# Side-chain requirements of a minibinder against an ArsR-family regulator

## The target and its site

The target is an ArsR-family transcriptional regulator from Tissierellia, or possibly one domain of it, with this sequence: MIDIFKALGDENRMRLVNLLIHAELCVCEIEVMLDLNQSNISRHLKKLKDAGIISSSKDAQWIHYKISDKFINENGLLYNYLELEMQKDKILQGDLNRYMKYKNSNLNCQYIREDKDMVLEMIR

The site considered here spans a helical surface and the adjoining strands, and it mixes polar, charged and hydrophobic side chains. The design set against it is an 86-residue minibinder with this starting sequence: NDEEEEEELRDAAEEIAEYVLLYMQNRGGGEVYYRADDGELYFEVEPEDAELLYNGLRDMSENMDFSPLKRRYLDRVIRRAEERLQ

The predicted pose of the binder on its target:
Amino acid sequence: MIDIFKALGDENRMRLVNLLIHAELCVCEIEVMLDLNQSNISRHLKKLKDAGIISSSKDAQWIHYKISDKFINENGLLYNYLELEMQKDKILQGDLNRYMKYKNSNLNCQYIREDKDMVLEMIR
Amino acid sequence: NDEEEEEELRDAAEEIAEYVLLYMQNRGGGEVYYRADDGELYFEVEPEDAELLYNGLRDMSENMDFSPLKRRYLDRVIRRAEERLQ
Repeated sequence: MIDIFKALGDENRMRLVNLLIHAELCVCEIEVMLDLNQSNISRHLKKLKDAGIISSSKDAQWIHYKISDKFINENGLLYNYLELEMQKDKILQGDLNRYMKYKNSNLNCQYIREDKDMVLEMIR
Repeated sequence: NDEEEEEELRDAAEEIAEYVLLYMQNRGGGEVYYRADDGELYFEVEPEDAELLYNGLRDMSENMDFSPLKRRYLDRVIRRAEERLQ
């Protein structure tokens, strides 16, 4: 229990959780949506994974992250609280707007690998 | 104890492999295979990716926080990757 609250007590980790509530994402996608570098994101994902909040899976060479099914099942009241309260936050909503632009543009990790700056411009 | 140490090293191997995979993918690297045999992490990459692998391990070492045990483990992986460049 304490490990969950320690993992949630960071602005960037809350931004990660908010995105992952809405989508299963790879690190390159998170990089463009949050404007954070890989080492920063990897550090935060590690803390969330160690707390059991997120899980990862490998699809070909891409690692994807999502909210853990076990976390949702065991912490349903907290999960629902987070989902509802995060909708009220302008910074977190800004991150979701970039995700929606990304989703609606039919972009993926391969496009980001090929031309990250173009992707960043498209979801600005 | 030995069980906790073994779990920590297994966790370190997974962390290192994941970081390097992402580092290389973001920089146009080819496919990366890895295994953790006898508690030691080995990477299998094309010869042209050997320097990129080493650079990814160095980047991880410089930008991530580790326990002393995990840091020593990573240092061994870095040394093996460095030796491959020679």

All structures and binding outcomes described here are computed rather than measured. A script chooses the replacements, and each mutant is made from the best design so far, called the incumbent. Replacements are carried forward only when their mutant becomes the incumbent.

## The middle of binder helix 1

The first mutant, Y19F/Q25K, removes a hydroxyl from helix 1 and exchanges a nearby amide for a positive charge. Neither original residue has assignable contacts, because the starting design cannot be placed reliably on the target. In the prediction, Y19F/Q25K appears to impair binding. The mutant has no dependable placement either, so contacts cannot explain the difference.

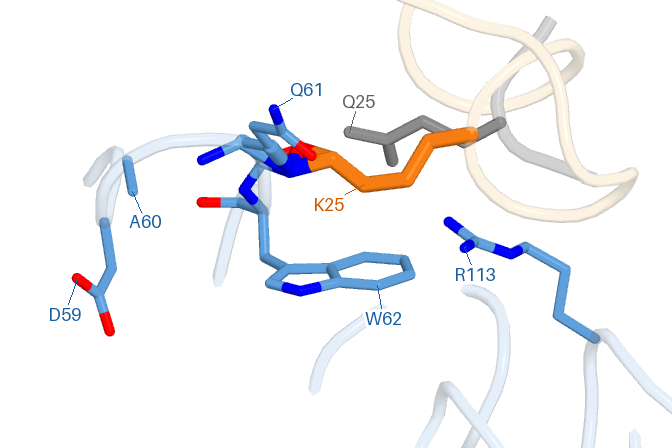
Q25K is shown near target D59, A60, Q61, W62 and R113, with the old side chain gray, the new one orange and the target residues blue. Only one of the repeated predictions is pictured each time, with dashes for its possible hydrogen bonds; a bond that most other predictions lack is treated as absent in the text.

L22N exchanges a hydrophobic residue of helix 1, likewise without assignable contacts, for an amide of similar size. Built from the starting design, this mutant is predicted to be by far the stronger binder, and it becomes the incumbent. A defined complex now emerges, in which binder N22 rests against target V27 and hydrogen-bonds to target Y65. Asparagine probably suits this spot because it offers the tyrosine hydroxyl a partner, which leucine cannot do, while remaining compact enough to fit beside the valine.

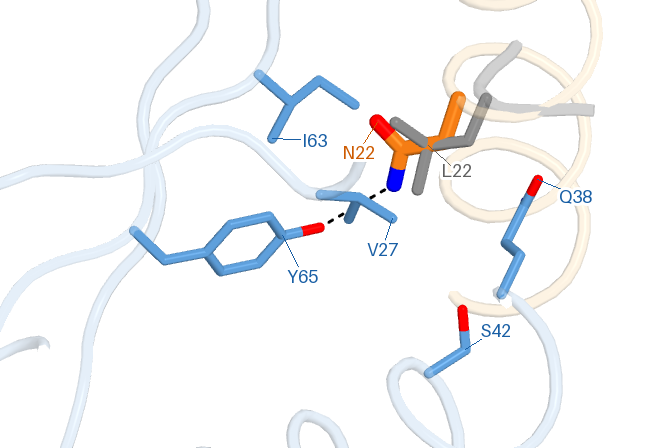
L22N is shown with target V27, Q38, S42, I63 and Y65.

E15Q removes the charge from a binder glutamate that lies against target K46, while nearly preserving its shape. The computed binding of this mutant is far weaker than that of the incumbent. The binder no longer has a well-defined position on the target. Although E15 is not modelled in a salt bridge, attraction between its carboxylate and the lysine plausibly helps to hold the helix in place.

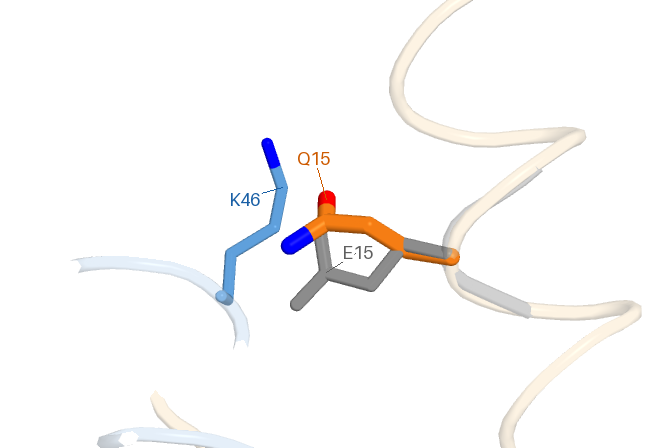
E15Q is shown beside target K46, with the mutant laid onto the earlier design's pose.

N22L/Q25K returns leucine to the position that meets target V27 and Y65. It also replaces binder Q25, which lies against target Q61 and W62 and hydrogen-bonds through its backbone to target R113. The pair appears to impair predicted binding severely, and the complex loses its definition. Undoing L22N could be explanation enough. A lysine near target R113 might add repulsion, but Q25K is never tested alone.

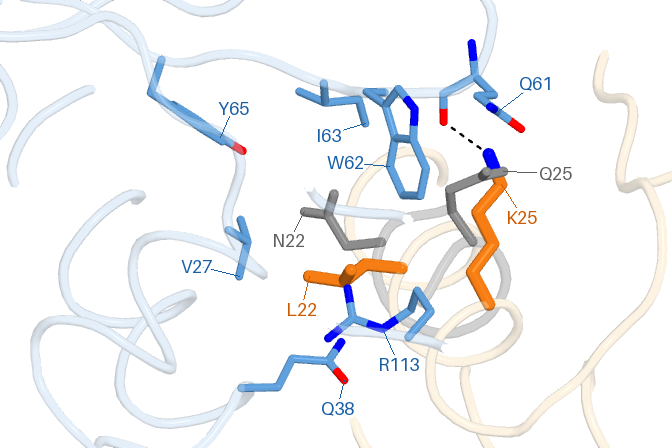
N22L/Q25K is shown among target residues including V27, Q61, W62, Y65 and R113.

In E18I/N63D, isoleucine replaces a binder glutamate that forms a salt bridge with target K49, hydrogen-bonds to target S56 and Y65, and leans on that tyrosine. Aspartate replaces binder N63, which touches target S39 from helix 2. Made from the incumbent, the mutant is expected to be much the weaker binder. No reliable arrangement of the chains is found. The inability of isoleucine to maintain the polar network of E18 is a likely cause, although the new charge at position 63 may contribute.

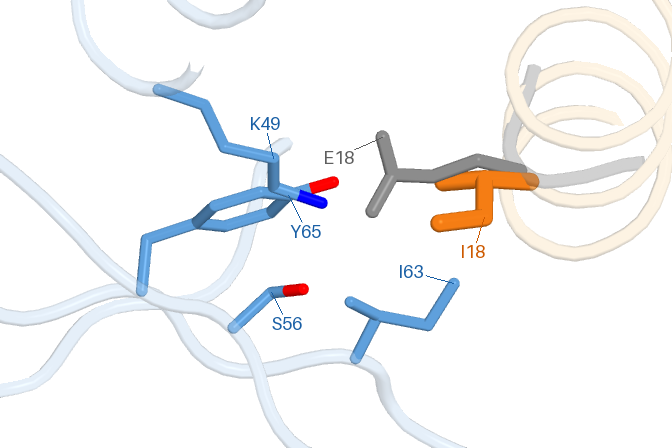
E18I, superposed on the earlier design's pose, is shown with target K49, S56, I63 and Y65.

## The surface from target Q38 and S39 across to I63

Y19E puts an acid in place of the binder tyrosine that lies across target Q38, S39 and S42 and makes a backbone hydrogen bond to Q38. Binding of this mutant is modelled as far weaker than that of the incumbent. Its placement on the target becomes uncertain. Glutamate could in principle keep the backbone bond, so the loss more likely reflects the missing ring or the added charge. Even a polar patch can favor a broad aromatic cover.

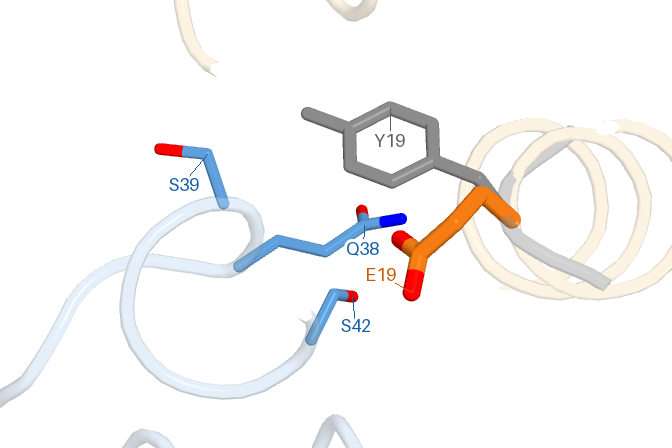
Y19E is shown against target Q38, S39 and S42, using the earlier design's pose.

L21F/N22S enlarges the binder leucine that contacts target I63 and shortens the asparagine that meets target V27 and Y65. Together the replacements appear to reduce computed binding sharply, leaving no trustworthy model of the complex. Serine may be too short to reproduce the contacts of asparagine, and phenylalanine may fit poorly against the target strand, but these effects cannot be separated.

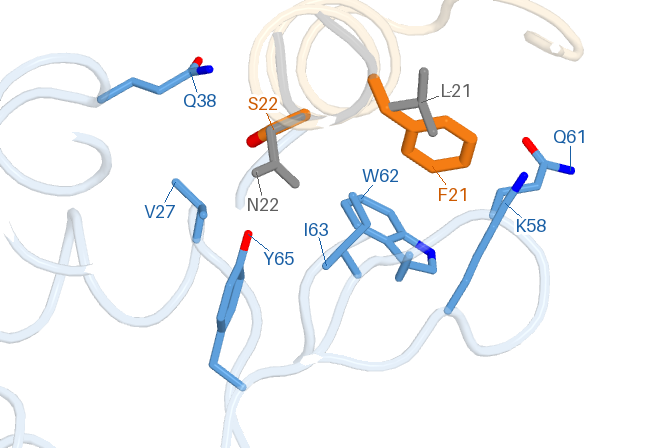
L21F/N22S is overlaid on the earlier design's pose, near target residues including V27, K58, I63 and Y65.

Y19F/N22D takes the hydroxyl from the ring covering target Q38, S39 and S42, and turns the amide beside target V27 and Y65 into a carboxylate. Derived from the incumbent, this mutant is predicted to be a far weaker binder. It finds no settled orientation, although both side chains keep roughly their shapes. Partly burying a charge beside a valine could be costly, and the lost hydroxyl may also matter.

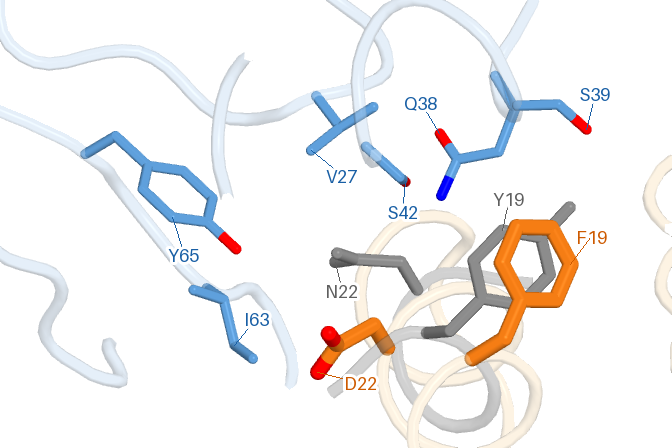
Y19F/N22D is shown with target V27, Q38, S39, S42, I63 and Y65.

Y19E/N63R places opposite charges at binder positions that both touch target S39, with Y19 also covering target Q38 and S42. The expected binding is much weaker than the incumbent's, and no contacts can be assigned with confidence. Since Y19E alone produces a large loss, the result says little about arginine at position 63.

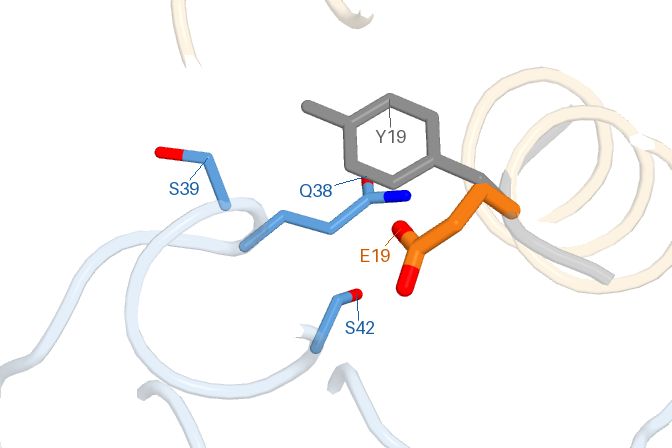
Y19E from this double mutant is laid onto the earlier design's pose beside target Q38, S39 and S42.

## The binder loop and the flanking helices

E31F/N63G introduces a ring at a binder loop position that only grazes target Q61, and removes the helix 2 side chain that rests on target S39. The combination appears to improve predicted binding, and both replacements join L22N in the incumbent. Binder F31 now sits against target Q61, while the backbone of binder G63 hydrogen-bonds to target R43. Binder Y19 also gains a hydrogen bond to the backbone of target S39. The new ring probably gives the glutamine a broader surface, and glycine may let helix 2 settle closer, but neither can be credited alone.

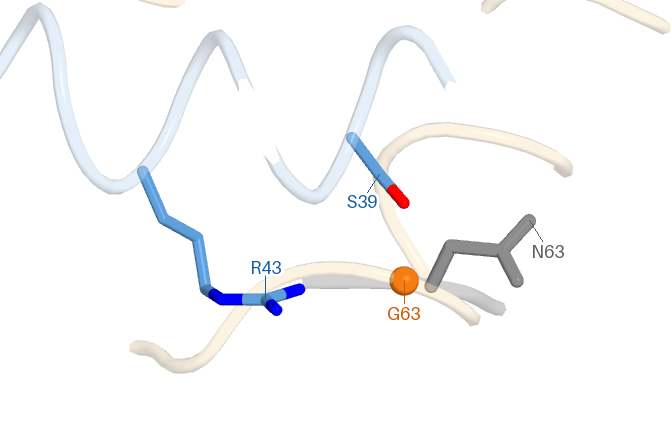
N63G is shown with target S39 and R43.

L21N/K70Q puts a polar residue in place of the binder leucine now touching target K58 and I63, and neutralizes a helix 3 lysine close to the similarly charged target K46. Built from the new incumbent, it is computed to be much the weaker binder. Binder N21 only brushes target I63, and binder Q70 has no persistent partner. Binder E15 gains a salt bridge to target K46, while binder D11 loses its own and is no longer near target D50. Binder F31 reaches target K58, but binder E18 loses contact with target I63. Poorer hydrophobic packing at position 21 probably outweighs any relief of repulsion, although the replacements are not tested separately.

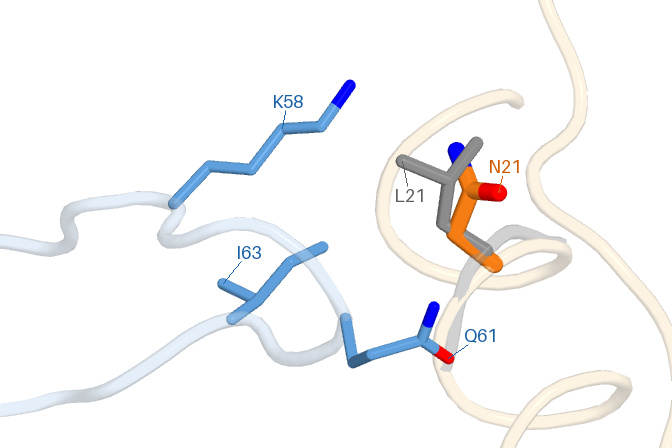
L21N is shown with target K58, Q61 and I63.

Y23F removes only the hydroxyl of a helix 1 tyrosine that lies against target Q38. The modelled binding of this mutant falls far below that of the incumbent, and the binder can no longer be positioned reliably. The hydroxyl therefore seems important, but the contacts do not show why, since Y23 has no modelled hydrogen bond to the target.

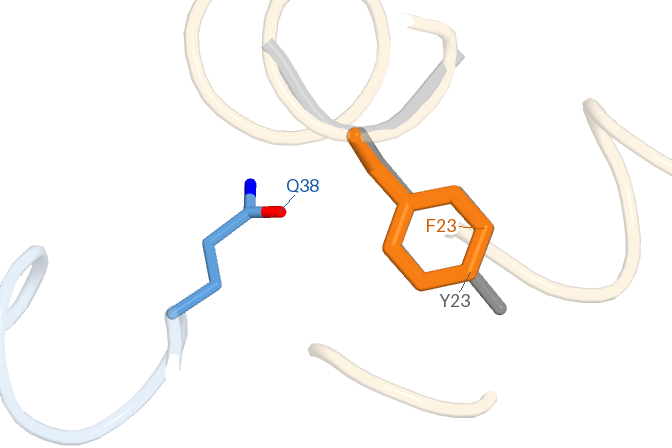
Y23F is shown beside target Q38 after superposition on the earlier design's pose.

E5D/R84Q shortens an acid early in helix 1 and removes a positive charge late in helix 3. Neither original residue maintains contact with the target. The pair appears to impair computed binding. The new residues also lack lasting contacts, so the interface offers no explanation. An indirect effect on helix stability or overall charge is possible.

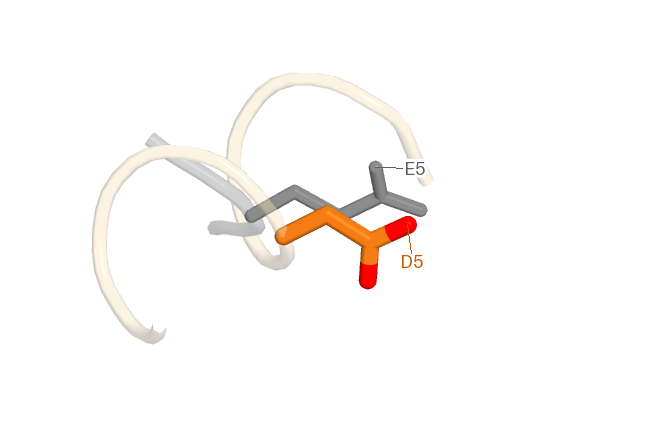
E5D is shown with no target residue near enough to draw.

## Helix 1 beside target C28, Q61 and I63

N26T/Y33S replaces a helix 1 asparagine that touches target C28 and hydrogen-bonds to the target's E31, along with a strand 1 tyrosine that has no regular target contact. Made from the incumbent, the mutant is predicted to be the stronger binder, and both replacements are carried forward. Binder T26 stays against target C28 without the hydrogen bond, and binder S33 makes no lasting contact. The threonine methyl group may suit the cysteine, or serine may act through the binder's fold; the contacts do not settle the matter.

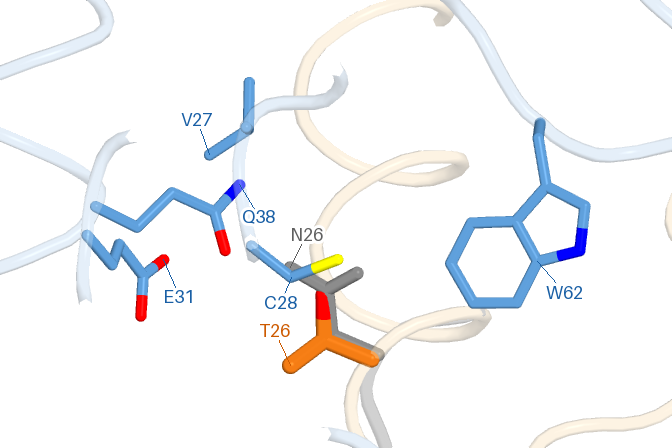
N26T is shown with target V27, C28, E31, Q38 and W62.

T26N/F31E restores the starting residues at the positions touching target C28 and Q61, respectively. The predicted binding of this mutant is weaker than that of the incumbent. Binder N26 still meets target C28, but binder E31 scarcely reaches target Q61, and the backbone of binder V32 loses its hydrogen bond to that glutamine. This is consistent with F31 steadying the loop against the target, though position 26 may share in the effect.

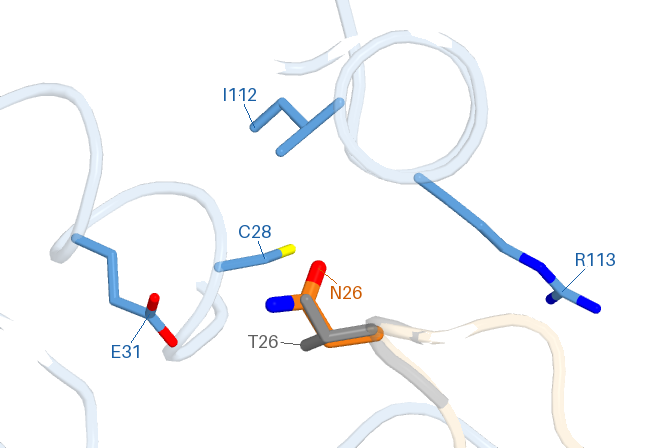
T26N is shown with target C28, E31, I112 and R113.

L21V/Q25E shortens the leucine now nestled among target K58, Q61 and I63. It also puts a charge on the glutamine that contacts target Q61 and W62 and, through its backbone, R113. These replacements appear to weaken modelled binding greatly. Binder V21 retains only target I63, and binder E25 only target W62. Hydrogen bonds from binder Y19, V32 and G63 to target S39, Q61 and R43, respectively, also disappear. Such scattered losses suggest that the whole binder sits differently, owing to either replacement or both.

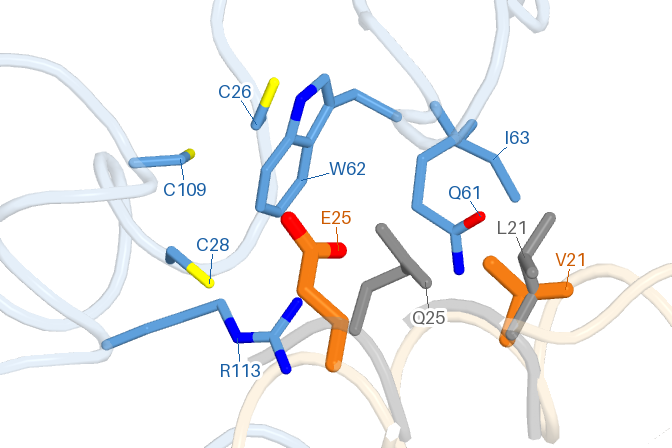
L21V/Q25E is shown among target residues including C28, Q61, W62, I63 and R113.

E18I/L21F combines replacements previously tried with other partners. In the incumbent, binder E18 pairs with target K49, lies against target I63 and Y65 and hydrogen-bonds to the latter, while binder L21 meets target K58, Q61 and I63. The resulting mutant is expected to be by far the weaker binder. Binder I18 keeps only target I63, whereas binder F21 retains the leucine's partners and adds target W62. Meanwhile, binder N22 loses its hydrogen bond to target Y65, and binder F31 and V32 lose their contacts with target Q61. Added hydrophobic surface apparently cannot make up for the polar network, and the larger ring may displace the loop.

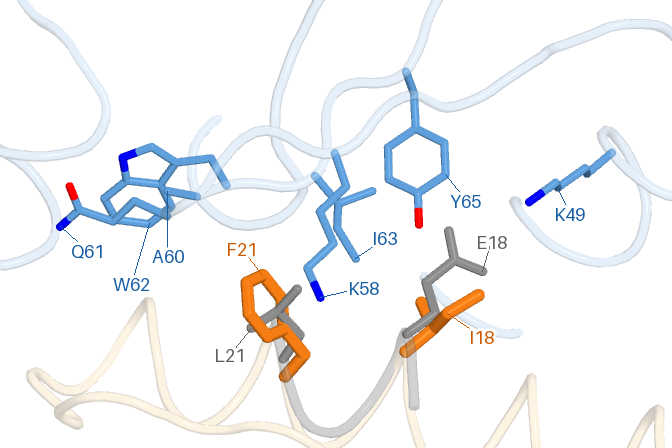
E18I/L21F is shown with target residues including K49, K58, Q61, W62, I63 and Y65.

## Other positions along the binder helices

M24F exchanges a flexible helix 1 side chain, which has no sustained target contact, for a rigid ring. The computed binding of this mutant is on par with that of the incumbent, which is retained. F24 does not engage the target either. Although its neighbors Y23 and Q25 both do, the turn of the helix probably directs position 24 elsewhere.

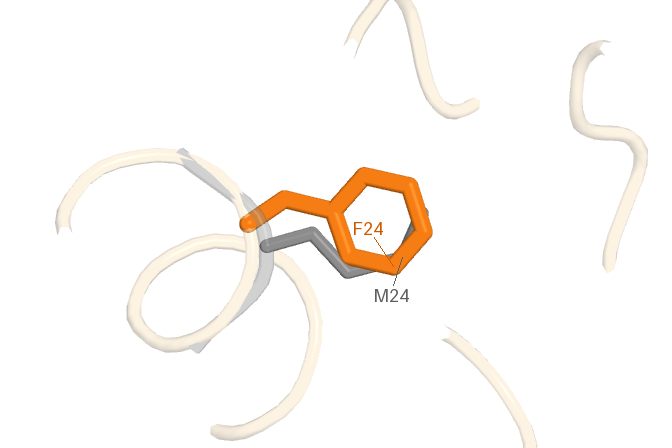
M24F is shown without target residues, as none is close enough to draw.

E51R/E83G reverses a charge in helix 2 and removes an acidic side chain from helix 3, at positions with no consistent target partner. The pair appears to have essentially no effect on predicted binding, and it is not adopted. Neither new residue makes a lasting contact, which probably explains why such large chemical changes are tolerated.

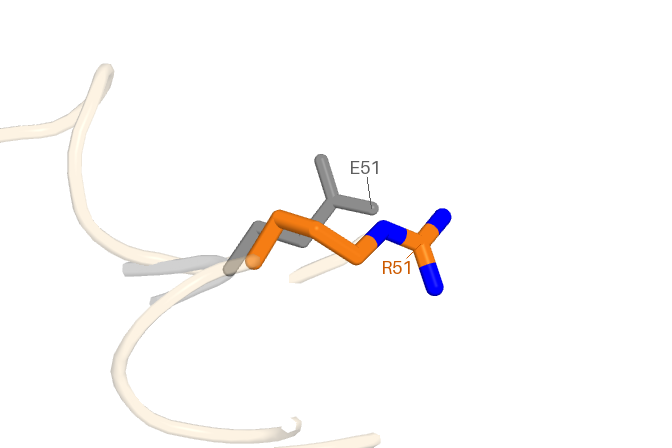
E51R is shown with no target residue within drawing distance.

## The interface as a whole

The best design carries L22N/N26T/E31F/Y33S/N63G. It is predicted to bind far better than the starting design, through a confidently modelled interface, and has this sequence: NDEEEEEELRDAAEEIAEYVLNYMQTRGGGFVSYRADDGELYFEVEPEDAELLYNGLRDMSEGMDFSPLKRRYLDRVIRRAEERLQ

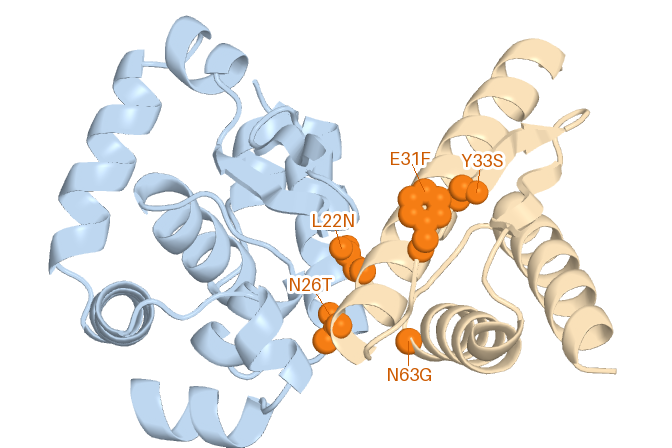
The final complex is shown with the target pale blue, the binder pale orange and the side chains that differ from the start as orange spheres.

The predictions favor an interface carried by binder helix 1. The clearest preference is for a compact, neutral amide at position 22, beside target V27 and Y65. Acids at binder positions 11, 15 and 18 complement target K46 and K49, although only the charge at 15 is tested in isolation. Tyrosines are favored at binder position 19, over target Q38, S39 and S42, and at 23, against target Q38. On the evidence of paired replacements, leucine at 21 and glutamine at 25 suit the surface formed by target K58, Q61, W62 and I63.

Around this core, the predictions favor binder T26 against target C28, binder F31 against target Q61 and binder G63 beside target R43, each adopted as part of a pair. Binder M64 rests on target S39, S42 and R43. The loop also contributes through its backbone, with binder G28 and G29 bonding to target R113 and binder V32 to target Q61.

The predictions argue against leucine at binder position 22, glutamine at 15, glutamate at 19 and phenylalanine at 23. Less directly, they disfavor serine or aspartate at 22, isoleucine at 18, a charge at 25, and smaller, polar or aromatic substitutes for L21. Overall, they favor closely fitted packing that preserves the hydrogen bonds to target Y65 and keeps acidic side chains opposite target K46 and K49.